Nanobody mutations at a helical surface of ribosomal RNA large subunit methyltransferase H

The nanobody covers two helical stretches of ribosomal RNA large subunit methyltransferase H from Epsilonproteobacteria, together with the loops and strand ends next to them. This surface mixes exposed hydrophobic side chains with polar and charged ones. All structures and outcomes here come from comparing computer predictions, and none has been measured.

Target sequence: MQINIYSIAKKDAKYQALLEELCMQCKQFGVEIKILNLLPQAVLKAQKISSAKAQQSYTQTFLPYIALPTALNLILHPTGHNYDSQSFAKLIESQHIVQFFIGGAFGFEESFVRLGKSVSLSAMTFNHKIAKLVLCEQIYRALSILHSHPYHK

Starting nanobody sequence: QVQLVESGGGMVQPGGSLRLSCAASGFTISRYVNSWVRRAPGKGPEWVSTIFSDDSTTYYADSVKGRFTISRDNAKNTLYLQMNSLKPEDTALYYCARFPDTEDDDDPFAYWGQGTQVTVSS

The two are predicted to dock like this:
């Protein structure tokens, strides 16, 4: 299984070691996690203009990835479906390619969200650095459930 | 049952124009998000343009912006790509694609056709 995580963000060193550890632990289940942090100049400019322009710039940035070959595309969104650990494991079960999309500070436009399945990590709001860490931990937990690994109680 | 059939490809000189068509059957094209994707020789697929279903908002890859125009004719159930000011680097097999709509549709798959060849050479 290949899991790609695309995020509107600068590369961040603060949690890099923890992210790498979780990604390495997922390899024991035959799962490769790739994290791409994308912050083109067009996004930076659009964020200074308006929330609508920022959202459009996120769509523009992610279309090259979400418009390509068959994958399960999961879009992190506050009003997305809130999965428990068992249902999240079932969501990704038997998928060849799973892709997660994390928007910038202004969120996604609704038309982009409809291109995939909406997922909410929590009713609470996380900053982008913490959201990636939480996502990677939840992926590892889901894989542990699917492989009967004792990490999940 | 869902089918997408591309046509209108061919050979053209640099600076020329072509209009690609994608005839859709088994679904109503205006109800879905549609894209053009291309594959150049020896390269992987490259996104070209997308038209959204709700307000017909359009997006373009930077490499084609200002030269290509995506549109659709709902009466003919057909997607178009008008390609102007063509360059040798636009040489590729061009596919039209339909995105899934996971809120309103049980069909989770993107569909695309067999493609139409565009060759730009002097």
């Amino acid at each position: 299984m290949q899991i790609n995580i695309y995020s509107i963000a600068k590369k961040d060193a603060k949690y890099q070691a923890l992210l790498e550890e979780l990604c390495m632990q997922c390899k024991q289940f035959g799962v490769e996690i790739k994290i791409l942090n994308l912050l083109p100049q067009a996004v930076l400019k659009a964020q200074k203009i308006s929330s609508a322009k920022a959202q459009q710039s996120y769509t523009q940035t992610f279309l090259p990835y979400i418009a390509l070959p068959t994958a399960l595309n999961l879009i992190l969104h506050p009003t997305g479906h809130n999965y428990d650990s068992q249902s999240f494991a079932k969501l990704i079960e038997s998928q060849h390619i799973v892709q997660f999309f994390i928007g910038g500070a202004f969120g996604f436009e609704e038309s982009f969200v409809r291109l995939g399945k909406s997922v909410s990590l929590s009713a609470m709001t996380f900053n982008h650095k913490i959201a990636k860490l939480v996502l990677c931990e939840q992926i590892y937990r889901a894989l542990s459930i699917l492989h009967s690994h004792p990490y999940h109680k | 049952q869902v089918q997408l059939v591309e046509s209108g490809g061919g050979m053209v000189q640099p600076g020329g124009s072509l209009r690609l068509s994608c005839a859709a059957s088994g679904f109503t094209i205006s109800r879905y998000v549609n894209s053009w994707v291309r594959r150049a020789p020896g390269k992987g697929p490259e996104w070209v343009s997308t038209i959204f279903s709700d307000d017909s908002t359009t997006y373009y890859a930077d490499s084609v912006k200002g030269r290509f125009t995506i549109s659709r004719d709902n009466a003919k159930n057909t997607l178009y790509l008008q390609m102007n000011s063509l360059k040798p680097e636009d040489t590729a097999l061009y596919y039209c694609a339909r995105f899934p709509d996971t809120e309103d549709d049980d069909d989770p798959f993107a569909y695309w056709g067999q493609g139409t060849q565009v060759t730009v050479s002097s």

Residues are numbered sequentially along each chain, without an antibody numbering scheme. In the starting model, the binder's framework residues P45 and W47 lie on the target between L63 and P69. CDR2 spans both helical stretches, V33 of CDR1 touches target L115, and CDR3 reaches target I66, A67, T70 and R114 to K117. Each candidate is built from and compared with the template, the best design so far.

The first candidate carries F52A. In the template, this CDR2 phenylalanine rests against target T59, S111 and L115. The candidate underperforms in silico. A52 only grazes S111, and two CDR3 contacts also disappear: the salt bridge from E103 to target R114 and the packing of F109 on target T70. Alanine is probably too small to bridge the two helices.

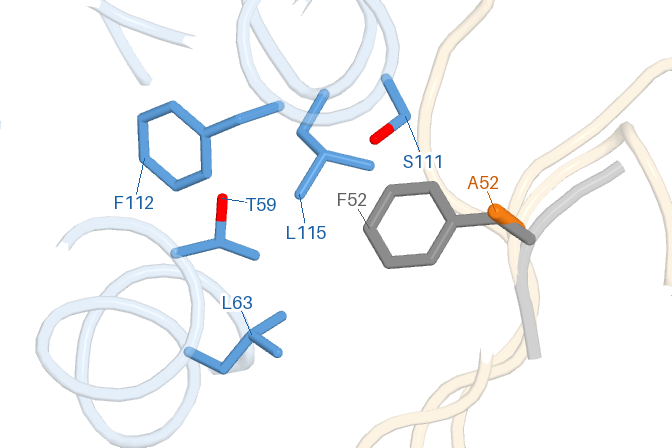
F52A beside target T59, L63, S111, F112 and L115, with the old side chain in gray, the new one in orange and target residues in blue. Throughout, dashed lines are the polar contacts of just the one model drawn; the discussion ignores those that don't recur across predictions.

F109R replaces the CDR3 phenylalanine that touches target T70. This candidate outperforms the starting design in silico and becomes the template. R109 has no stable target partner, but binder T102 gains a hydrogen bond to the backbone of target R114. The benefit may be indirect, arising from how the loop settles.

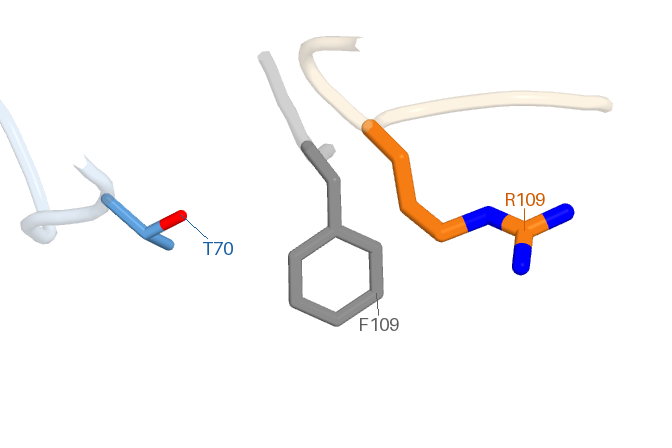
F109R with target T70.

T50V alters a CDR2 threonine that lies against target L63. In silico, it underperforms by a wide margin. V50 still touches L63, while binder F52 loses contact with target T59. Valine has a methyl in place of the threonine hydroxyl, so that hydroxyl may help position CDR2, although the contacts hardly explain so large a loss.

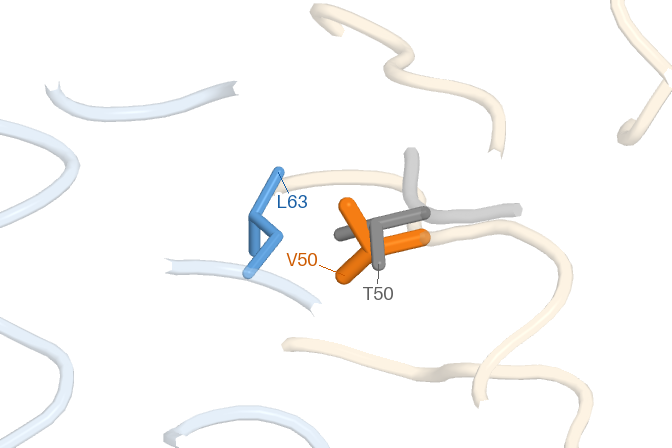
T50V with target L63.

Y59H changes the CDR2 tyrosine that covers target T59, Q60 and L63 and hydrogen-bonds to target E109. The candidate greatly underperforms. H59 keeps L63 and forms a hydrogen bond to Q60, but T59 and E109 are lost. The shorter side chain apparently cannot reach from one helix to the glutamate beside the other.

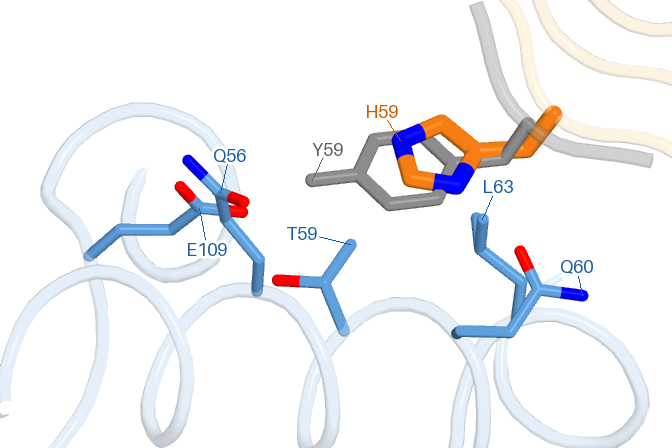
Y59H among target Q56, T59, Q60, L63 and E109.

P100A removes a CDR3 proline that has no persistent contact with the target. It underperforms the template. A100 merely brushes target R114, which may be too little to make up for the rigidity that proline gives the loop.

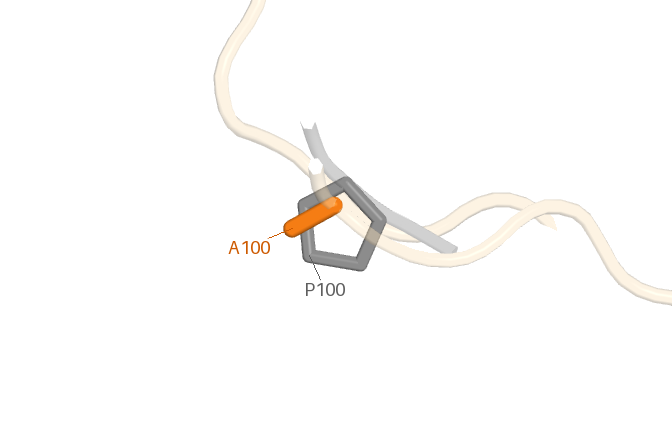
P100A, with no target residue near enough to be drawn.

The neighboring mutation F99L replaces a ring that sits on target I66, A67 and L115. This candidate performs on a par with the template, which is retained. L99 keeps A67 and L115 and gives up I66, suggesting that an aliphatic side chain can do the essential packing here.

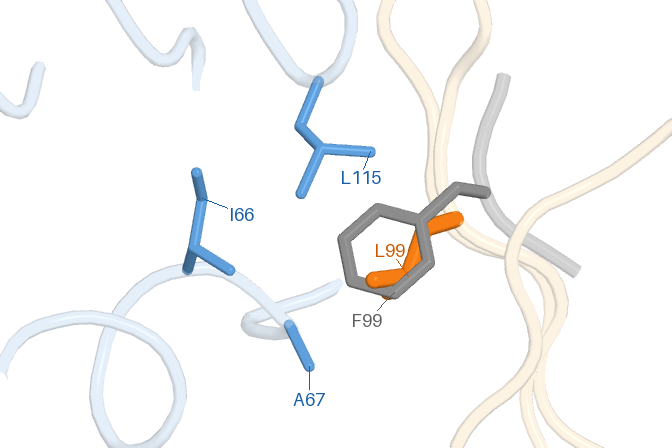
F99L with target I66, A67 and L115.

Y59A removes both the ring that contacts target T59, Q60 and L63 and the hydroxyl that reaches E109. The candidate underperforms severely in silico, and the prediction cannot place it reliably on the target. Losing the packing and the hydrogen bond together probably removes an anchor.

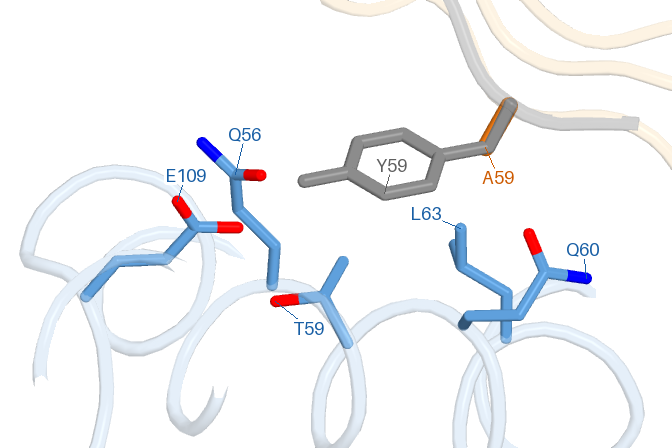
Y59A laid onto the template's pose, near target Q56, T59, Q60, L63 and E109.

Another candidate combines F52T, Y59K and P100W. The two aromatic residues together contact target T59, Q60, L63, E109, S111 and L115, while the proline has no regular partner. The template far outperforms this combination, for which no dependable pose emerges. Removing both CDR2 rings is a plausible cause, but the three effects cannot be separated.

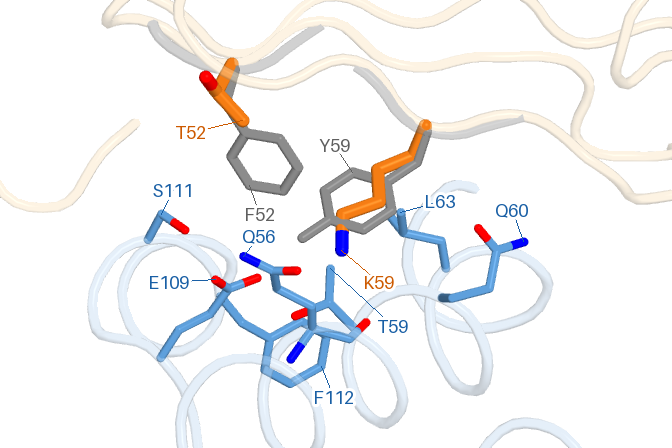
Y59K and F52T laid onto the template's pose, near target T59, Q60, L63, E109 and S111.

Y59E puts a carboxylate where the tyrosine meets target T59, Q60, L63 and E109. It underperforms heavily, and its position on the target is uncertain. Repulsion from E109 could contribute, but histidine and alanine also fare badly, so loss of the tyrosine itself is the simpler explanation.

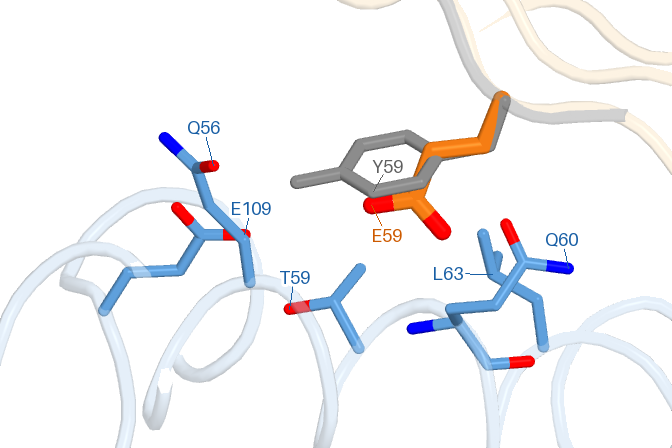
Y59E laid onto the template's pose, near target Q56, T59, Q60, L63 and E109.

A110H enlarges a CDR3 alanine that makes no lasting target contact. The candidate outperforms in silico, so the template now carries F109R and A110H. H110 lies against target P69, binder V37 gains contact with target L68, and binder T102 now packs against target R114. The imidazole seems to fill unused space beside the target loop.

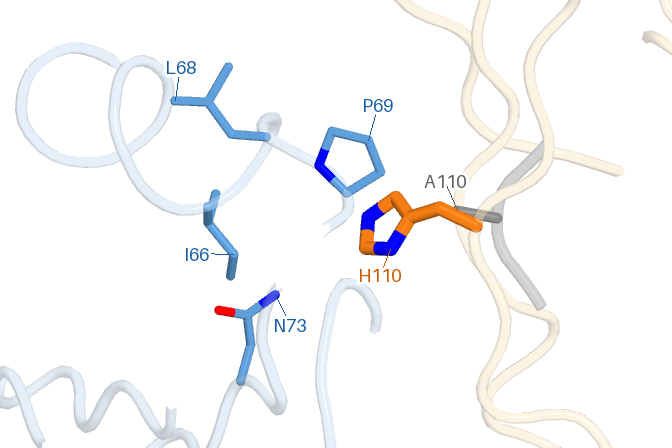
A110H with target I66, L68, P69 and N73.

F99M substitutes a flexible chain for the ring on target I66, A67 and L115. Performance is essentially unchanged, and the mutation is not carried forward. Like leucine, M99 keeps A67 and L115. Target R114 trades a salt bridge with binder D54 for one with binder E103, and gains a backbone-to-backbone hydrogen bond with binder T102. Position 99 appears to accept several hydrophobic shapes.

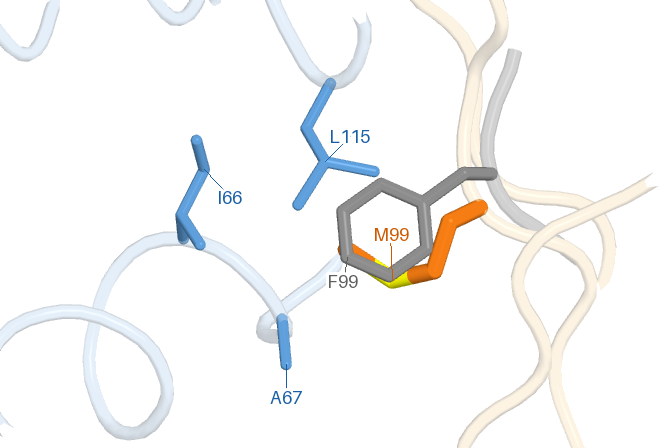
F99M with target I66, A67 and L115.

F99L, P100Y and T102S are then made together in CDR3. In the template, F99 touches target I66, A67 and L115, and P100 has no stable partner. T102 lies along target R114 to G116, hydrogen-bonded to the R114 backbone. In silico the combination outperforms the template and replaces it.

L99 holds A67 and L115, Y100 stretches over target L115, G116 and K117, and S102 rests on R114 with a hydrogen bond between their backbones. R114 also gains packing from binder E103, and its salt bridge moves from binder D54 to D101. Binder P45 picks up target P69. The new tyrosine surface is a plausible contributor, given that F99L alone was neutral on an earlier template, but this candidate does not isolate it.

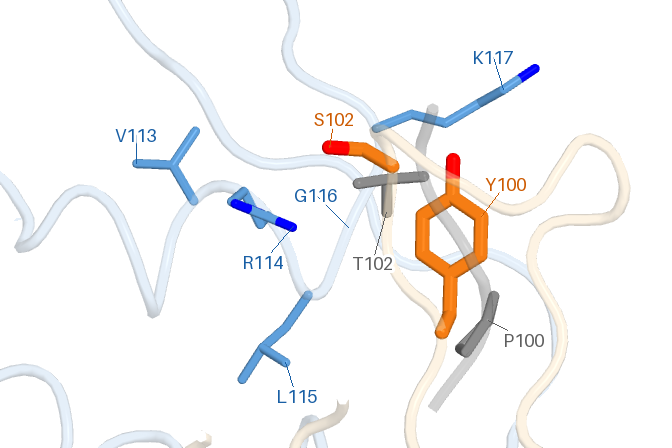
T102S and P100Y along target V113, R114, L115, G116 and K117.

Y59L, L99Y and Y100N change three contact residues at once. Y59 meets target T59, Q60, L63 and E109, L99 meets A67 and L115, and Y100 covers L115 to K117. The candidate underperforms by a large margin and yields no trustworthy pose. Loss of Y59 could account for this, so little can be concluded about the two CDR3 mutations.

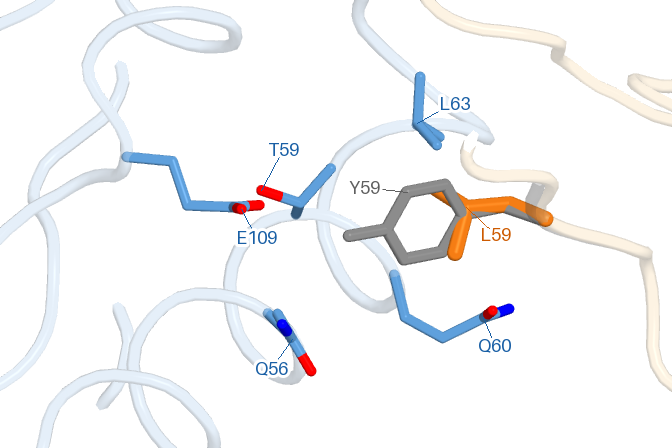
Y59L laid onto the template's pose, near target Q56, T59, Q60, L63 and E109.

Y100L changes only the tyrosine lying over target L115, G116 and K117. It underperforms in silico. L100 keeps L115 and G116 but misses K117, and binder P108 loses target L72, although binder S102 gains a hydrogen bond to the R114 backbone. The longer, flatter tyrosine probably covers this stretch better.

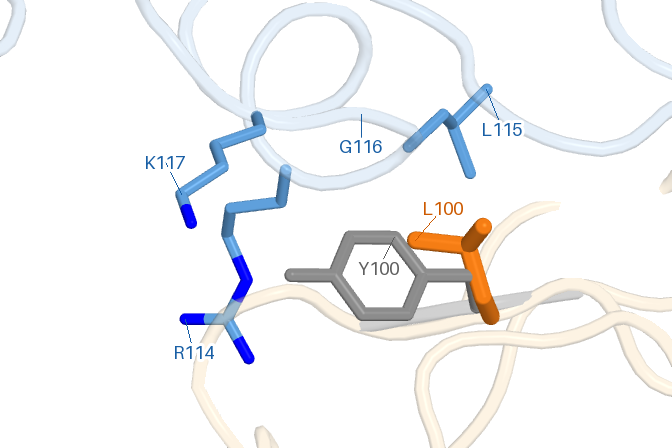
Y100L with target R114, L115, G116 and K117.

S35W places an indole at a CDR1 position where serine only just reaches target A67. The candidate underperforms markedly. W35 contacts target I66 and A67, but binder L99 loses A67, Y100 loses target K117, and W112 loses target L68. The bulky ring likely makes room for itself by displacing existing contacts.

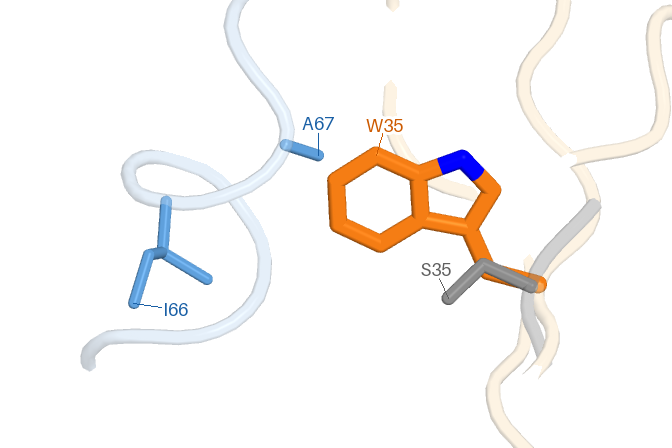
S35W with target I66 and A67.

The best design is the template carrying F99L, P100Y, T102S, F109R and A110H. It far outperforms the starting nanobody in silico, and its interface is predicted with confidence. In this final model, binder H110 touches target A67 and hydrogen-bonds to the backbone of I66, so its earlier contact with P69 is best treated as tentative.

Final nanobody sequence: QVQLVESGGGMVQPGGSLRLSCAASGFTISRYVNSWVRRAPGKGPEWVSTIFSDDSTTYYADSVKGRFTISRDNAKNTLYLQMNSLKPEDTALYYCARLYDSEDDDDPRHYWGQGTQVTVSS

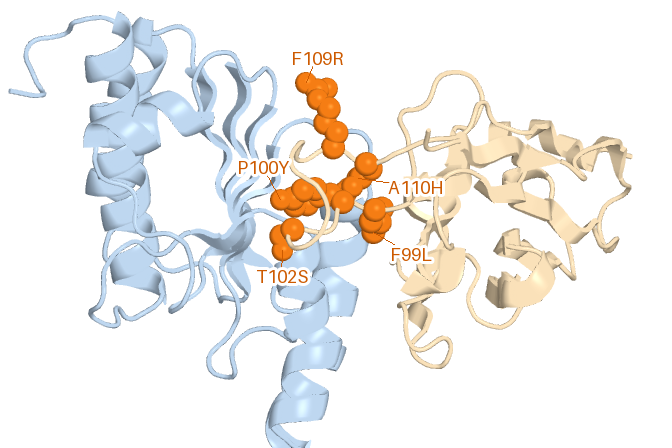
The final complex, with the target in pale blue, the binder in pale orange and the side chains that differ from the start as orange spheres.

The predictions favor a binder that covers target L63, A67 and L115 with hydrophobic side chains and meets E109 and R114 with polar partners. In CDR2, they call for tyrosine at 59, which combines packing with a hydrogen bond to E109, along with phenylalanine at 52 and threonine at 50. The binder's framework residues P45, W47 and W112 cover the target from L63 to P69, although none was varied.

In CDR3, the predictions accept phenylalanine, leucine or methionine at 99. They prefer tyrosine to leucine at 100, arginine to phenylalanine at 109 despite its lack of direct contact, and histidine to alanine at 110. The favored loop also surrounds target R114 with D101, S102 and E103. To preserve predicted binding, the changes to avoid are replacing Y59, cutting F52 back to alanine, exchanging T50 for valine and crowding position 35 with tryptophan.